Recognition of a helical DUF3347 surface by a nanobody

The target was a DUF3347 domain-containing protein from a Chitinophagaceae bacterium, possibly a single domain of the full protein.

Target sequence: MIRFLFILLLFPLCTNAQSDSIATQEETIDKRIMFRSKVTQLTSYLNEGNGSAAKRLFKSVSDDMQIFIADTKSAMDSTKGSEHKKLEQKFDRQQQLFMQFQRFEPNLIRNKSSINTWTDQFIQTLY

Starting nanobody: EVQLVESGGGLVQAGGSLRLSCVASGITSNLYFAAWYRQPPGNERDWVATILKDETAYADSVKGRFTVSRDNAKNTLYLQMNSLEPEDTATYYCWDIYNRIWGQGTLVTVSS

Co-folded model of the target and the binder:
């Protein structure tokens, strides 16, 4: 009885609104999954000592960080109260992590442990 | 359609100054979330500076020498480059982070 009600509630007749909502959620999930995949690839190249490939991924990860930071700033400016303060703290943290991340570039292989730590901390800000 | 057009590049002696401009065209571009990058000859593209509305950030290599600013009335992003060094020689690109588009680049050559 209850299980049939849950199934019926999950499939409303307004498919267009659900389609737009699902597409929005899927787009958000895709960005985070793609970022984590790039970080995993970067970590792999650093562990292999492949400096050329690591440098390319490092720059791509850096660019993606700026996209997420811009999204956080946009959300922060459109909110008020305690949610604004939470987003402001996230924005400040993301900026700090990005600035430290840039400082690893001259010595990527030597800094692989720090790069792993800072990318993990940045990923934590996306949830 | 949104386009970014950089200008102001050229040949300058070490210690000199240049101001780069990035003009955005299109109904939705405002350069509030934008960045400057540069690509030295034979190298990959490097981050230079970012502006996020009222917040700015700079790569350590340019901090104190370069300033990013925006003229909203002209829909133009600027990069003021002072105390130029030969290592600043590169093609400079404007990136509209919000619209996710790149400009064509403008070449800066700094001679000693």
């Amino acid at each position: 009885m209850i299980r049939f009600l849950f199934i019926l509630l999950l499939f409303p007749l307004c498919t267009n609104a659900q389609s737009d909502s699902i597409a929005t959620q899927e787009e958000t999930i895709d960005k985070r999954i793609m970022f984590r995949s790039k970080v995993t690839q970067l970590t792999s190249y650093l562990n292999e000592g492949n400096g050329s490939a690591a440098k390319r991924l490092f720059k791509s990860v850096s660019d993606d960080m700026q996209i997420f930071i811009a999204d956080t700033k946009s959300a922060m400016d459109s909110t008020k109260g305690s949610e604004h303060k939470k987003l402001e703290q996230k924005f400040d943290r993301q900026q700090q992590l990005f600035m430290q991340f840039q400082r690893f570039e001259p010595n990527l292989i030597r800094n692989k442990s720090s790069i792993n730590t800072w990318t993990d901390q940045f990923i934590q800000t996306l949830y | 359609e949104v386009q970014l057009v950089e200008s102001g590049g050229g040949l300058v002696q070490a210690g000199g100054s240049l101001r780069l401009s990035c003009v955005a065209s299109g109904i939705t571009s405002n350069l509030y979330f934008a960045a400057w990058y540069r690509q030295p000859p034979g190298n990959e593209r490097d981050w230079v500076a970012t502006i996020l509305k009222d917040e700015t950030a700079y790569a350590d290599s340019v901090k104190g020498r370069f300033t990013v600013s925006r003229d909203n009335a002209k829909n133009t992003l600027y990069l003021q480059m002072n105390s130029l060094e030969p290592e600043d020689t590169a093609t400079y690109y404007c990136w509209d982070i919000y619209n996710r588009i790149w400009g064509q680049g403008t070449l800066v050559t700094v001679s000693s």

The site was helical. One stretch of the target presented D63, Q66, I67, A70, K73 and D77, and another presented F91, F98, M99 and R103. The nanobody met them with its three CDR loops and part of its framework. Residues were numbered sequentially along each chain, without an antibody numbering scheme.

All structures and binding effects were predicted from modelled interfaces, and none was measured. Each mutant was made from, and compared with, the best nanobody so far, called the template.

1. Incorporating F33→A, I97→Y and R100→H was predicted to reduce affinity sharply. In the template, F33 of CDR1 lay against target A70, K73 and S74, while I97 and R100 of CDR3 both touched target I67. The mutant could not be placed reliably. Alanine offers little surface and tyrosine needs extra room, but neither could be blamed individually.

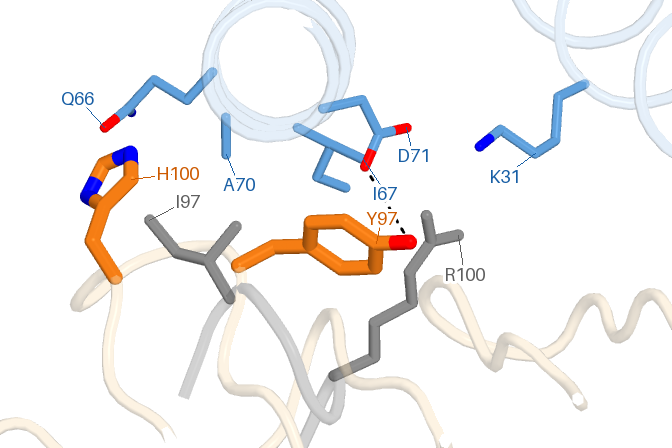
I97→Y and R100→H near target K31, I67 and A70, with old side chains in gray, new ones in orange and target residues in blue. These views use one predicted model apiece and draw its polar contacts as dashes; a bond that most other predictions lack is treated as absent in the text.

2. When F33→R, L52→K and D54→N were applied, predicted binding fell steeply. In CDR2, L52 had rested on target A70 and F91, and D54 had formed a salt bridge with target K73. No dependable complex emerged. Adding two positive charges and removing a negative one near that lysine was plausibly unfavorable.

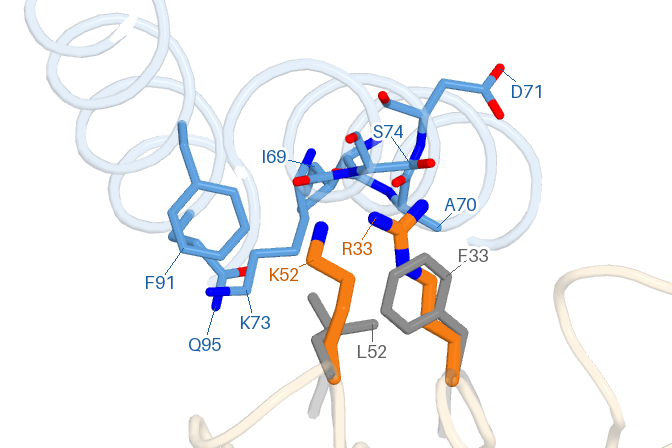
F33→R and L52→K near target A70, K73 and F91.

3. The sequence containing T50→S, L52→I and A57→V, all in CDR2, was predicted to bind about as tightly as the template. Serine kept threonine's hydrogen bond to target Q66. I52 traded target A70 and F91 for I69 and K73, V57 only grazed target Q95 and M99, and binder F33 lost target S74. These conservative changes apparently rearranged contacts without net gain, and the template was retained.

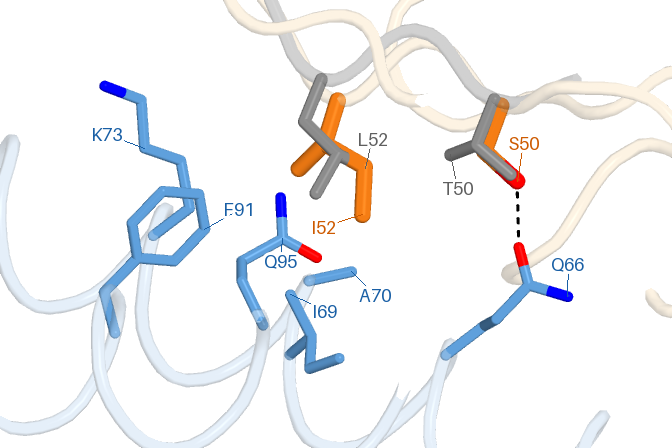
L52→I and T50→S near target Q66, I69 and K73.

4. Incorporating T50→S and I97→H lowered predicted affinity greatly and left the binding geometry uncertain. Since mutant 3 had tolerated S50, suspicion fell on H97, a polar ring replacing an aliphatic partner for target I67.

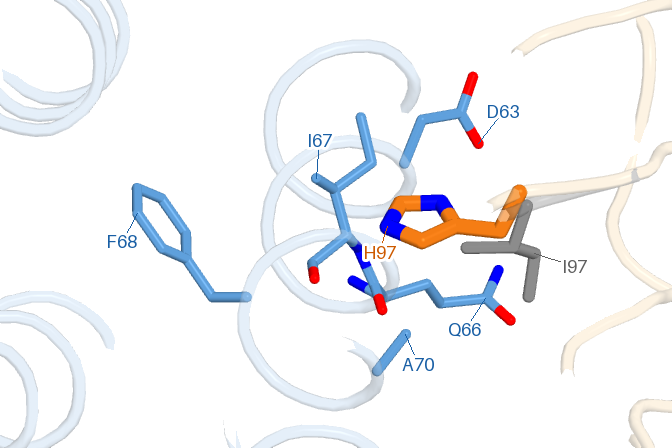
I97→H near target Q66, I67 and A70.

5. With L52→V, Y58→P and W95→F applied, predicted binding dropped far below the template's. Binder W95, in CDR3, had covered target D63 and I67, whereas Y58 of CDR2 had merely brushed target M99. The modelling settled on no clear arrangement. Two side chains had shrunk and proline could have distorted the backbone, so the cause remained open.

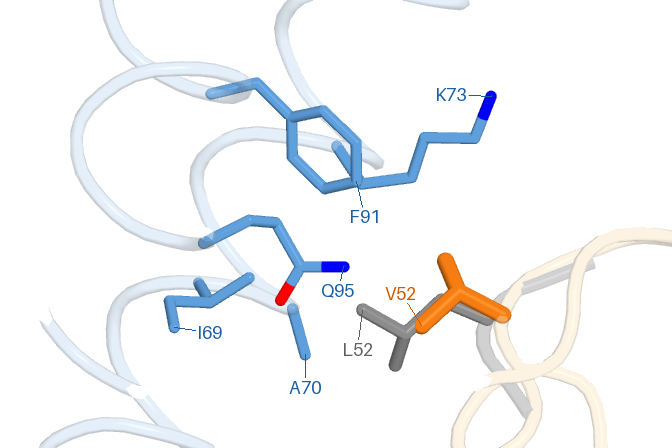
L52→V near target I69, A70 and F91.

6. The sequence containing A35→S and D54→Y was predicted to bind much more loosely. A35 of CDR1 had made only marginal contact with target Q66. Although no trustworthy model was obtained, tyrosine could not reproduce the charge pairing of D54 with target K73, making it the likelier cause.

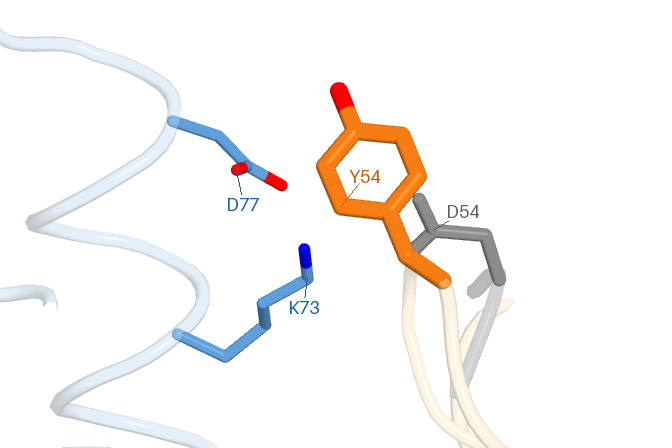
D54→Y near target K73 and D77.

7. Incorporating F33→V and A57→L boosted predicted affinity. Alanine had scarcely reached target M99, but the longer leucine settled against both F98 and M99, a good nonpolar match. V33 kept only a glancing contact with target A70, while binder Y98 in CDR3 newly leaned on A70 and hydrogen-bonded to its backbone. The gain could not be assigned to either mutation alone. This mutant became the template.

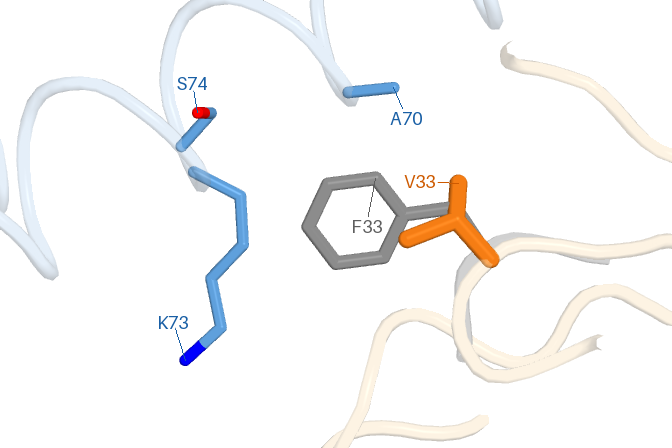
F33→V near target A70, K73 and S74.

8. When L52→F was applied, predicted binding rose markedly. Phenylalanine kept leucine's contacts with target A70 and F91 and added I69. Nearby, binder K53 gained contact with target K73, and binder L57 with target Q95. The broad aromatic ring probably filled this hydrophobic patch more completely, and it was carried forward in the new template.

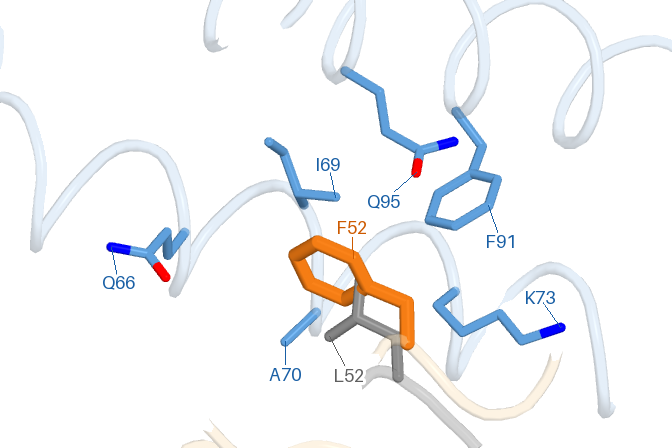
L52→F near target I69, A70 and F91.

9. The sequence containing V33→F and Y98→T was predicted to bind far more weakly. Both template residues had touched target A70, and the mutant found no convincing fit. Because the starting design had accommodated F33, the short threonine, or its combination with F33, was the more plausible problem.

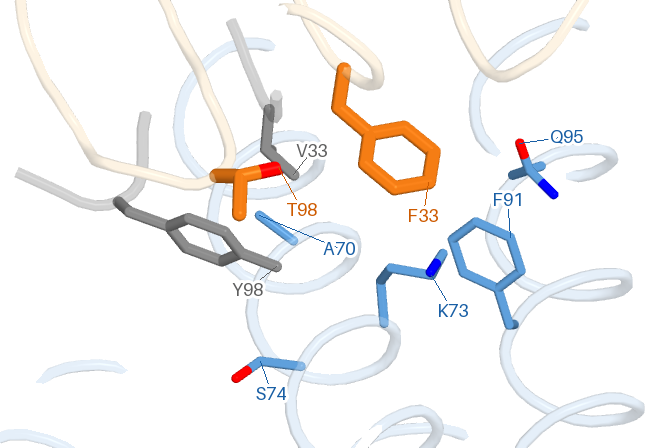
Y98→T and V33→F near target A70, K73 and S74.

10. Incorporating K53→E cut predicted affinity severely. This CDR2 lysine had lain alongside target K73 and formed a salt bridge with target D77. The mutant's position was unresolved, but the charge reversal presumably turned attraction to D77 into repulsion.

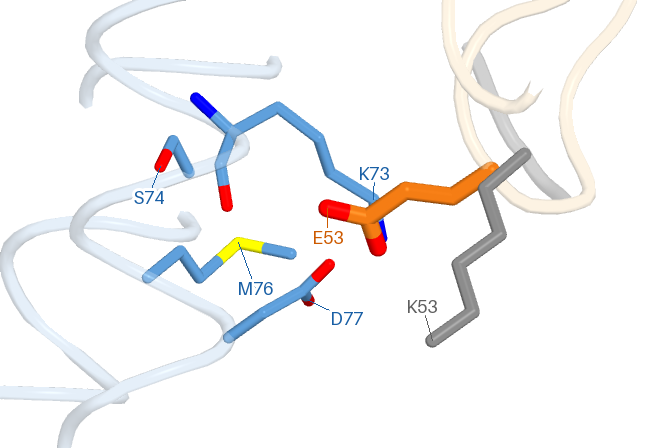
K53→E near target K73 and D77.

11. When K53→E and W95→F were applied together, predicted binding again went down steeply. E53 still touched target K73 but sat close to the like-charged D77, supporting the previous inference. Binder F95 held no lasting contact where the larger tryptophan had spanned target D63, Q66 and I67. Its own cost was unclear, since K53→E alone had already been damaging.

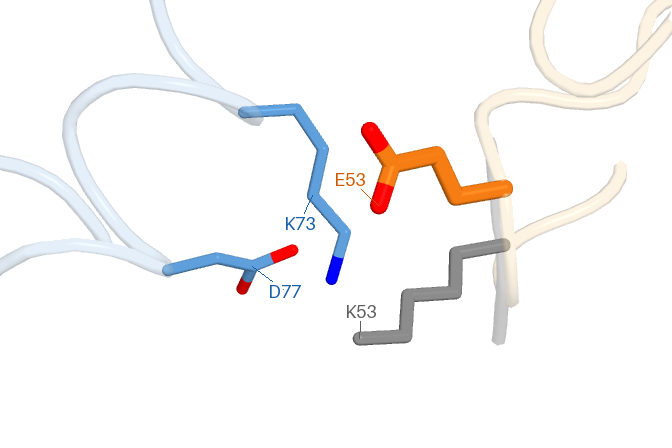
K53→E beside target K73 and D77.

12. The sequence containing F52→W and K53→R was predicted to bind much less tightly, with no well-defined complex. Both mutations preserved chemical character while adding bulk. Tryptophan may have outgrown the patch at target I69, A70 and F91, or arginine may have paired poorly with target D77.

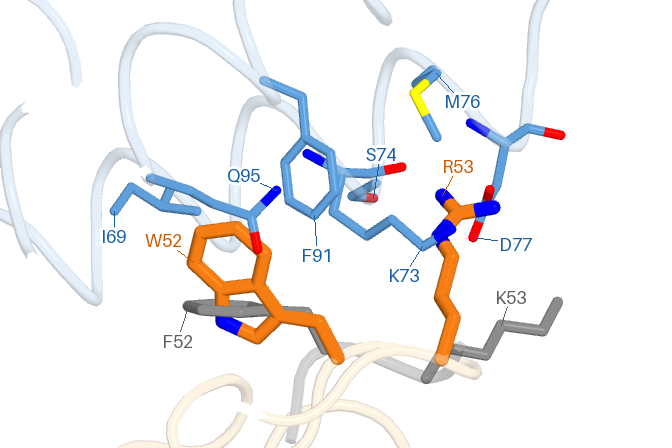
F52→W and K53→R near target I69, D77 and F91.

13. Incorporating I97→L reduced predicted affinity greatly. Isoleucine had contacted target Q66 and I67, whereas leucine reached Q66 and A70 but missed I67. Binder W95 also lost target Q66. As the two side chains are isomers, the position of the branch seemed to matter, beyond hydrophobicity alone.

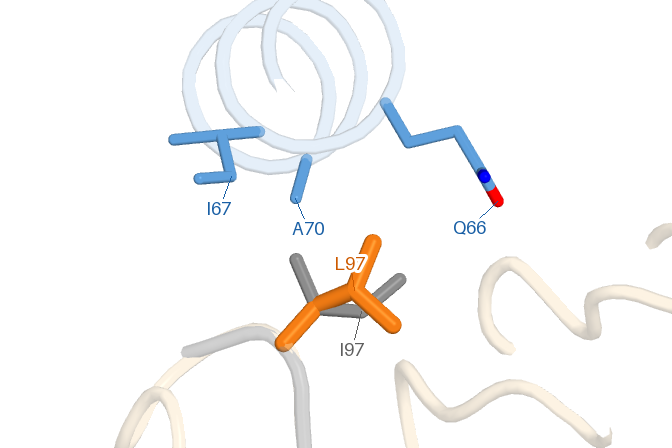
I97→L near target Q66, I67 and A70.

14. When L57→N was applied, predicted binding fell heavily and the nanobody could not be positioned with confidence. Leucine had nestled against target Q95, F98 and M99. Asparagine is similar in size, but its polar amide probably suited this largely nonpolar surface poorly.

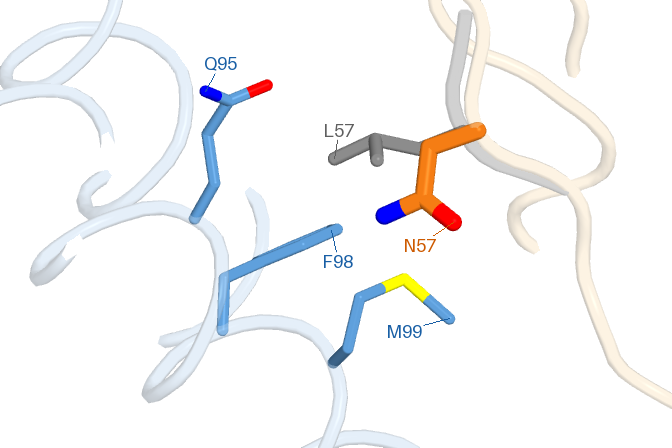
L57→N near target Q95, F98 and M99.

15. The sequence containing T50→H was predicted to bind far more loosely. Both threonine and serine had hydrogen-bonded to target Q66 from this position. No reliable structure showed what histidine did, but its ring may have been too large for a space suited to a small hydroxyl side chain.

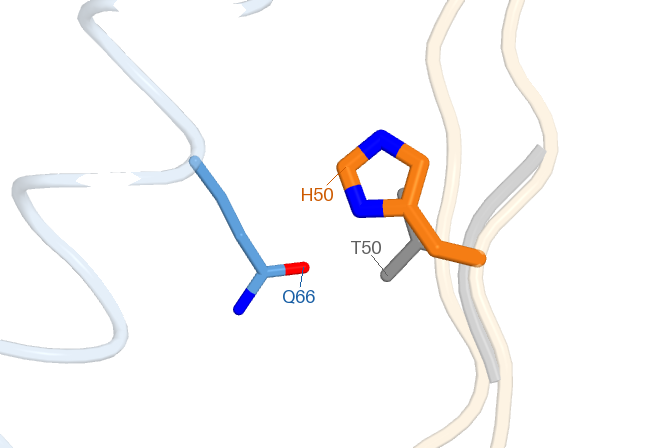
T50→H near target Q66.

16. Incorporating D54→Y diminished predicted affinity sharply. The salt bridge with target K73 disappeared, and tyrosine made no persistent contact in exchange. This isolated one mutation from mutant 6 and suggested that the aspartate's charge was worth more than added aromatic surface.

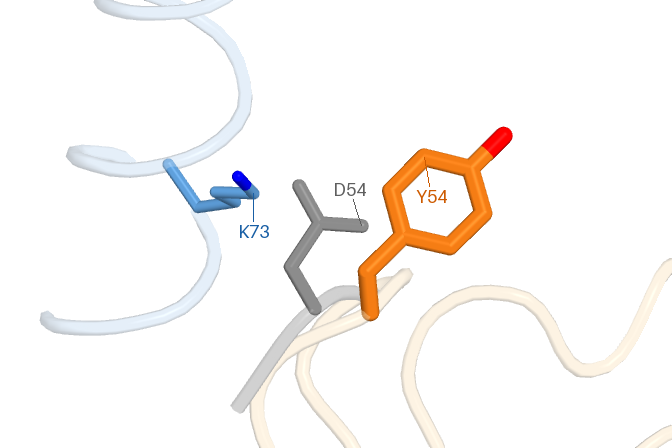
D54→Y near target K73.

17. When V33→F, Y98→K and R100→Y were applied, predicted binding went up. F33 added target K73 to valine's contact with A70. Binder K98 kept tyrosine's contact with target A70 while gaining a salt bridge to D71 and a hydrogen bond to S74. Y100 stayed against target I67, giving up arginine's salt bridge with target E27 but also its proximity to the like-charged K31. Binder F52 additionally reached target Q66. Better charge matching was a reasonable explanation, though no mutation was isolated. All three were kept.

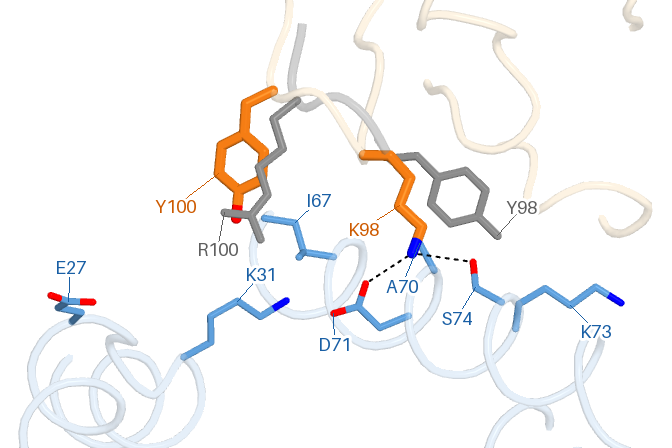
Y98→K and R100→Y near target K31, I67, D71 and S74.

Mutant 17 was the best design overall, predicted to bind far better than the start and modelled with a confident interface. With F33 restored, its net mutations were L52→F, A57→L, Y98→K and R100→Y.

Final nanobody: EVQLVESGGGLVQAGGSLRLSCVASGITSNLYFAAWYRQPPGNERDWVATIFKDETLYADSVKGRFTVSRDNAKNTLYLQMNSLEPEDTATYYCWDIKNYIWGQGTLVTVSS

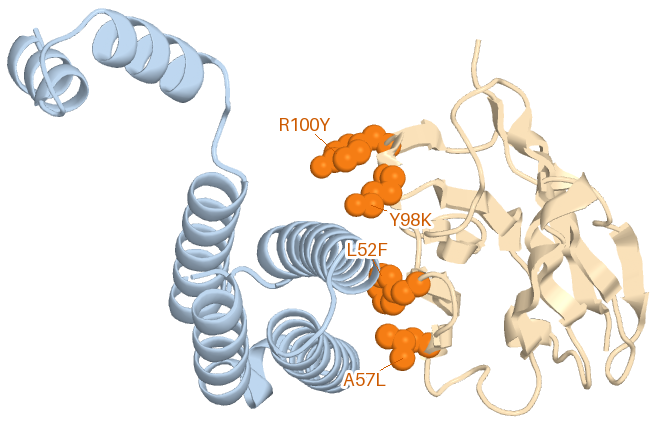
The final complex, with the target in pale blue, the binder in pale orange and side chains differing from the start as orange spheres.

The predictions favored closely fitted nonpolar side chains: phenylalanine at binder position 52 against target I69, A70 and F91, leucine at 57 against target F98 and M99, and isoleucine at 97 against target I67. Binder W95 and a small hydroxyl residue at 50, facing target Q66, accompanied every favorable design. Position 33 accepted valine or phenylalanine, depending on its companions.

Around these contacts, the predictions favored complementary charges: binder K53 opposite target D77, binder D54 opposite target K73 and, less certainly, binder K98 opposite target D71. The framework contacts, including binder Y37 with target D63 and Q66 and binder W47 with target F98 and M99, were never tested. The clearest things to avoid were a negative charge at binder position 53, loss of the acid at 54, a polar amide at 57, a bulky ring at 50 and altered branching at 97.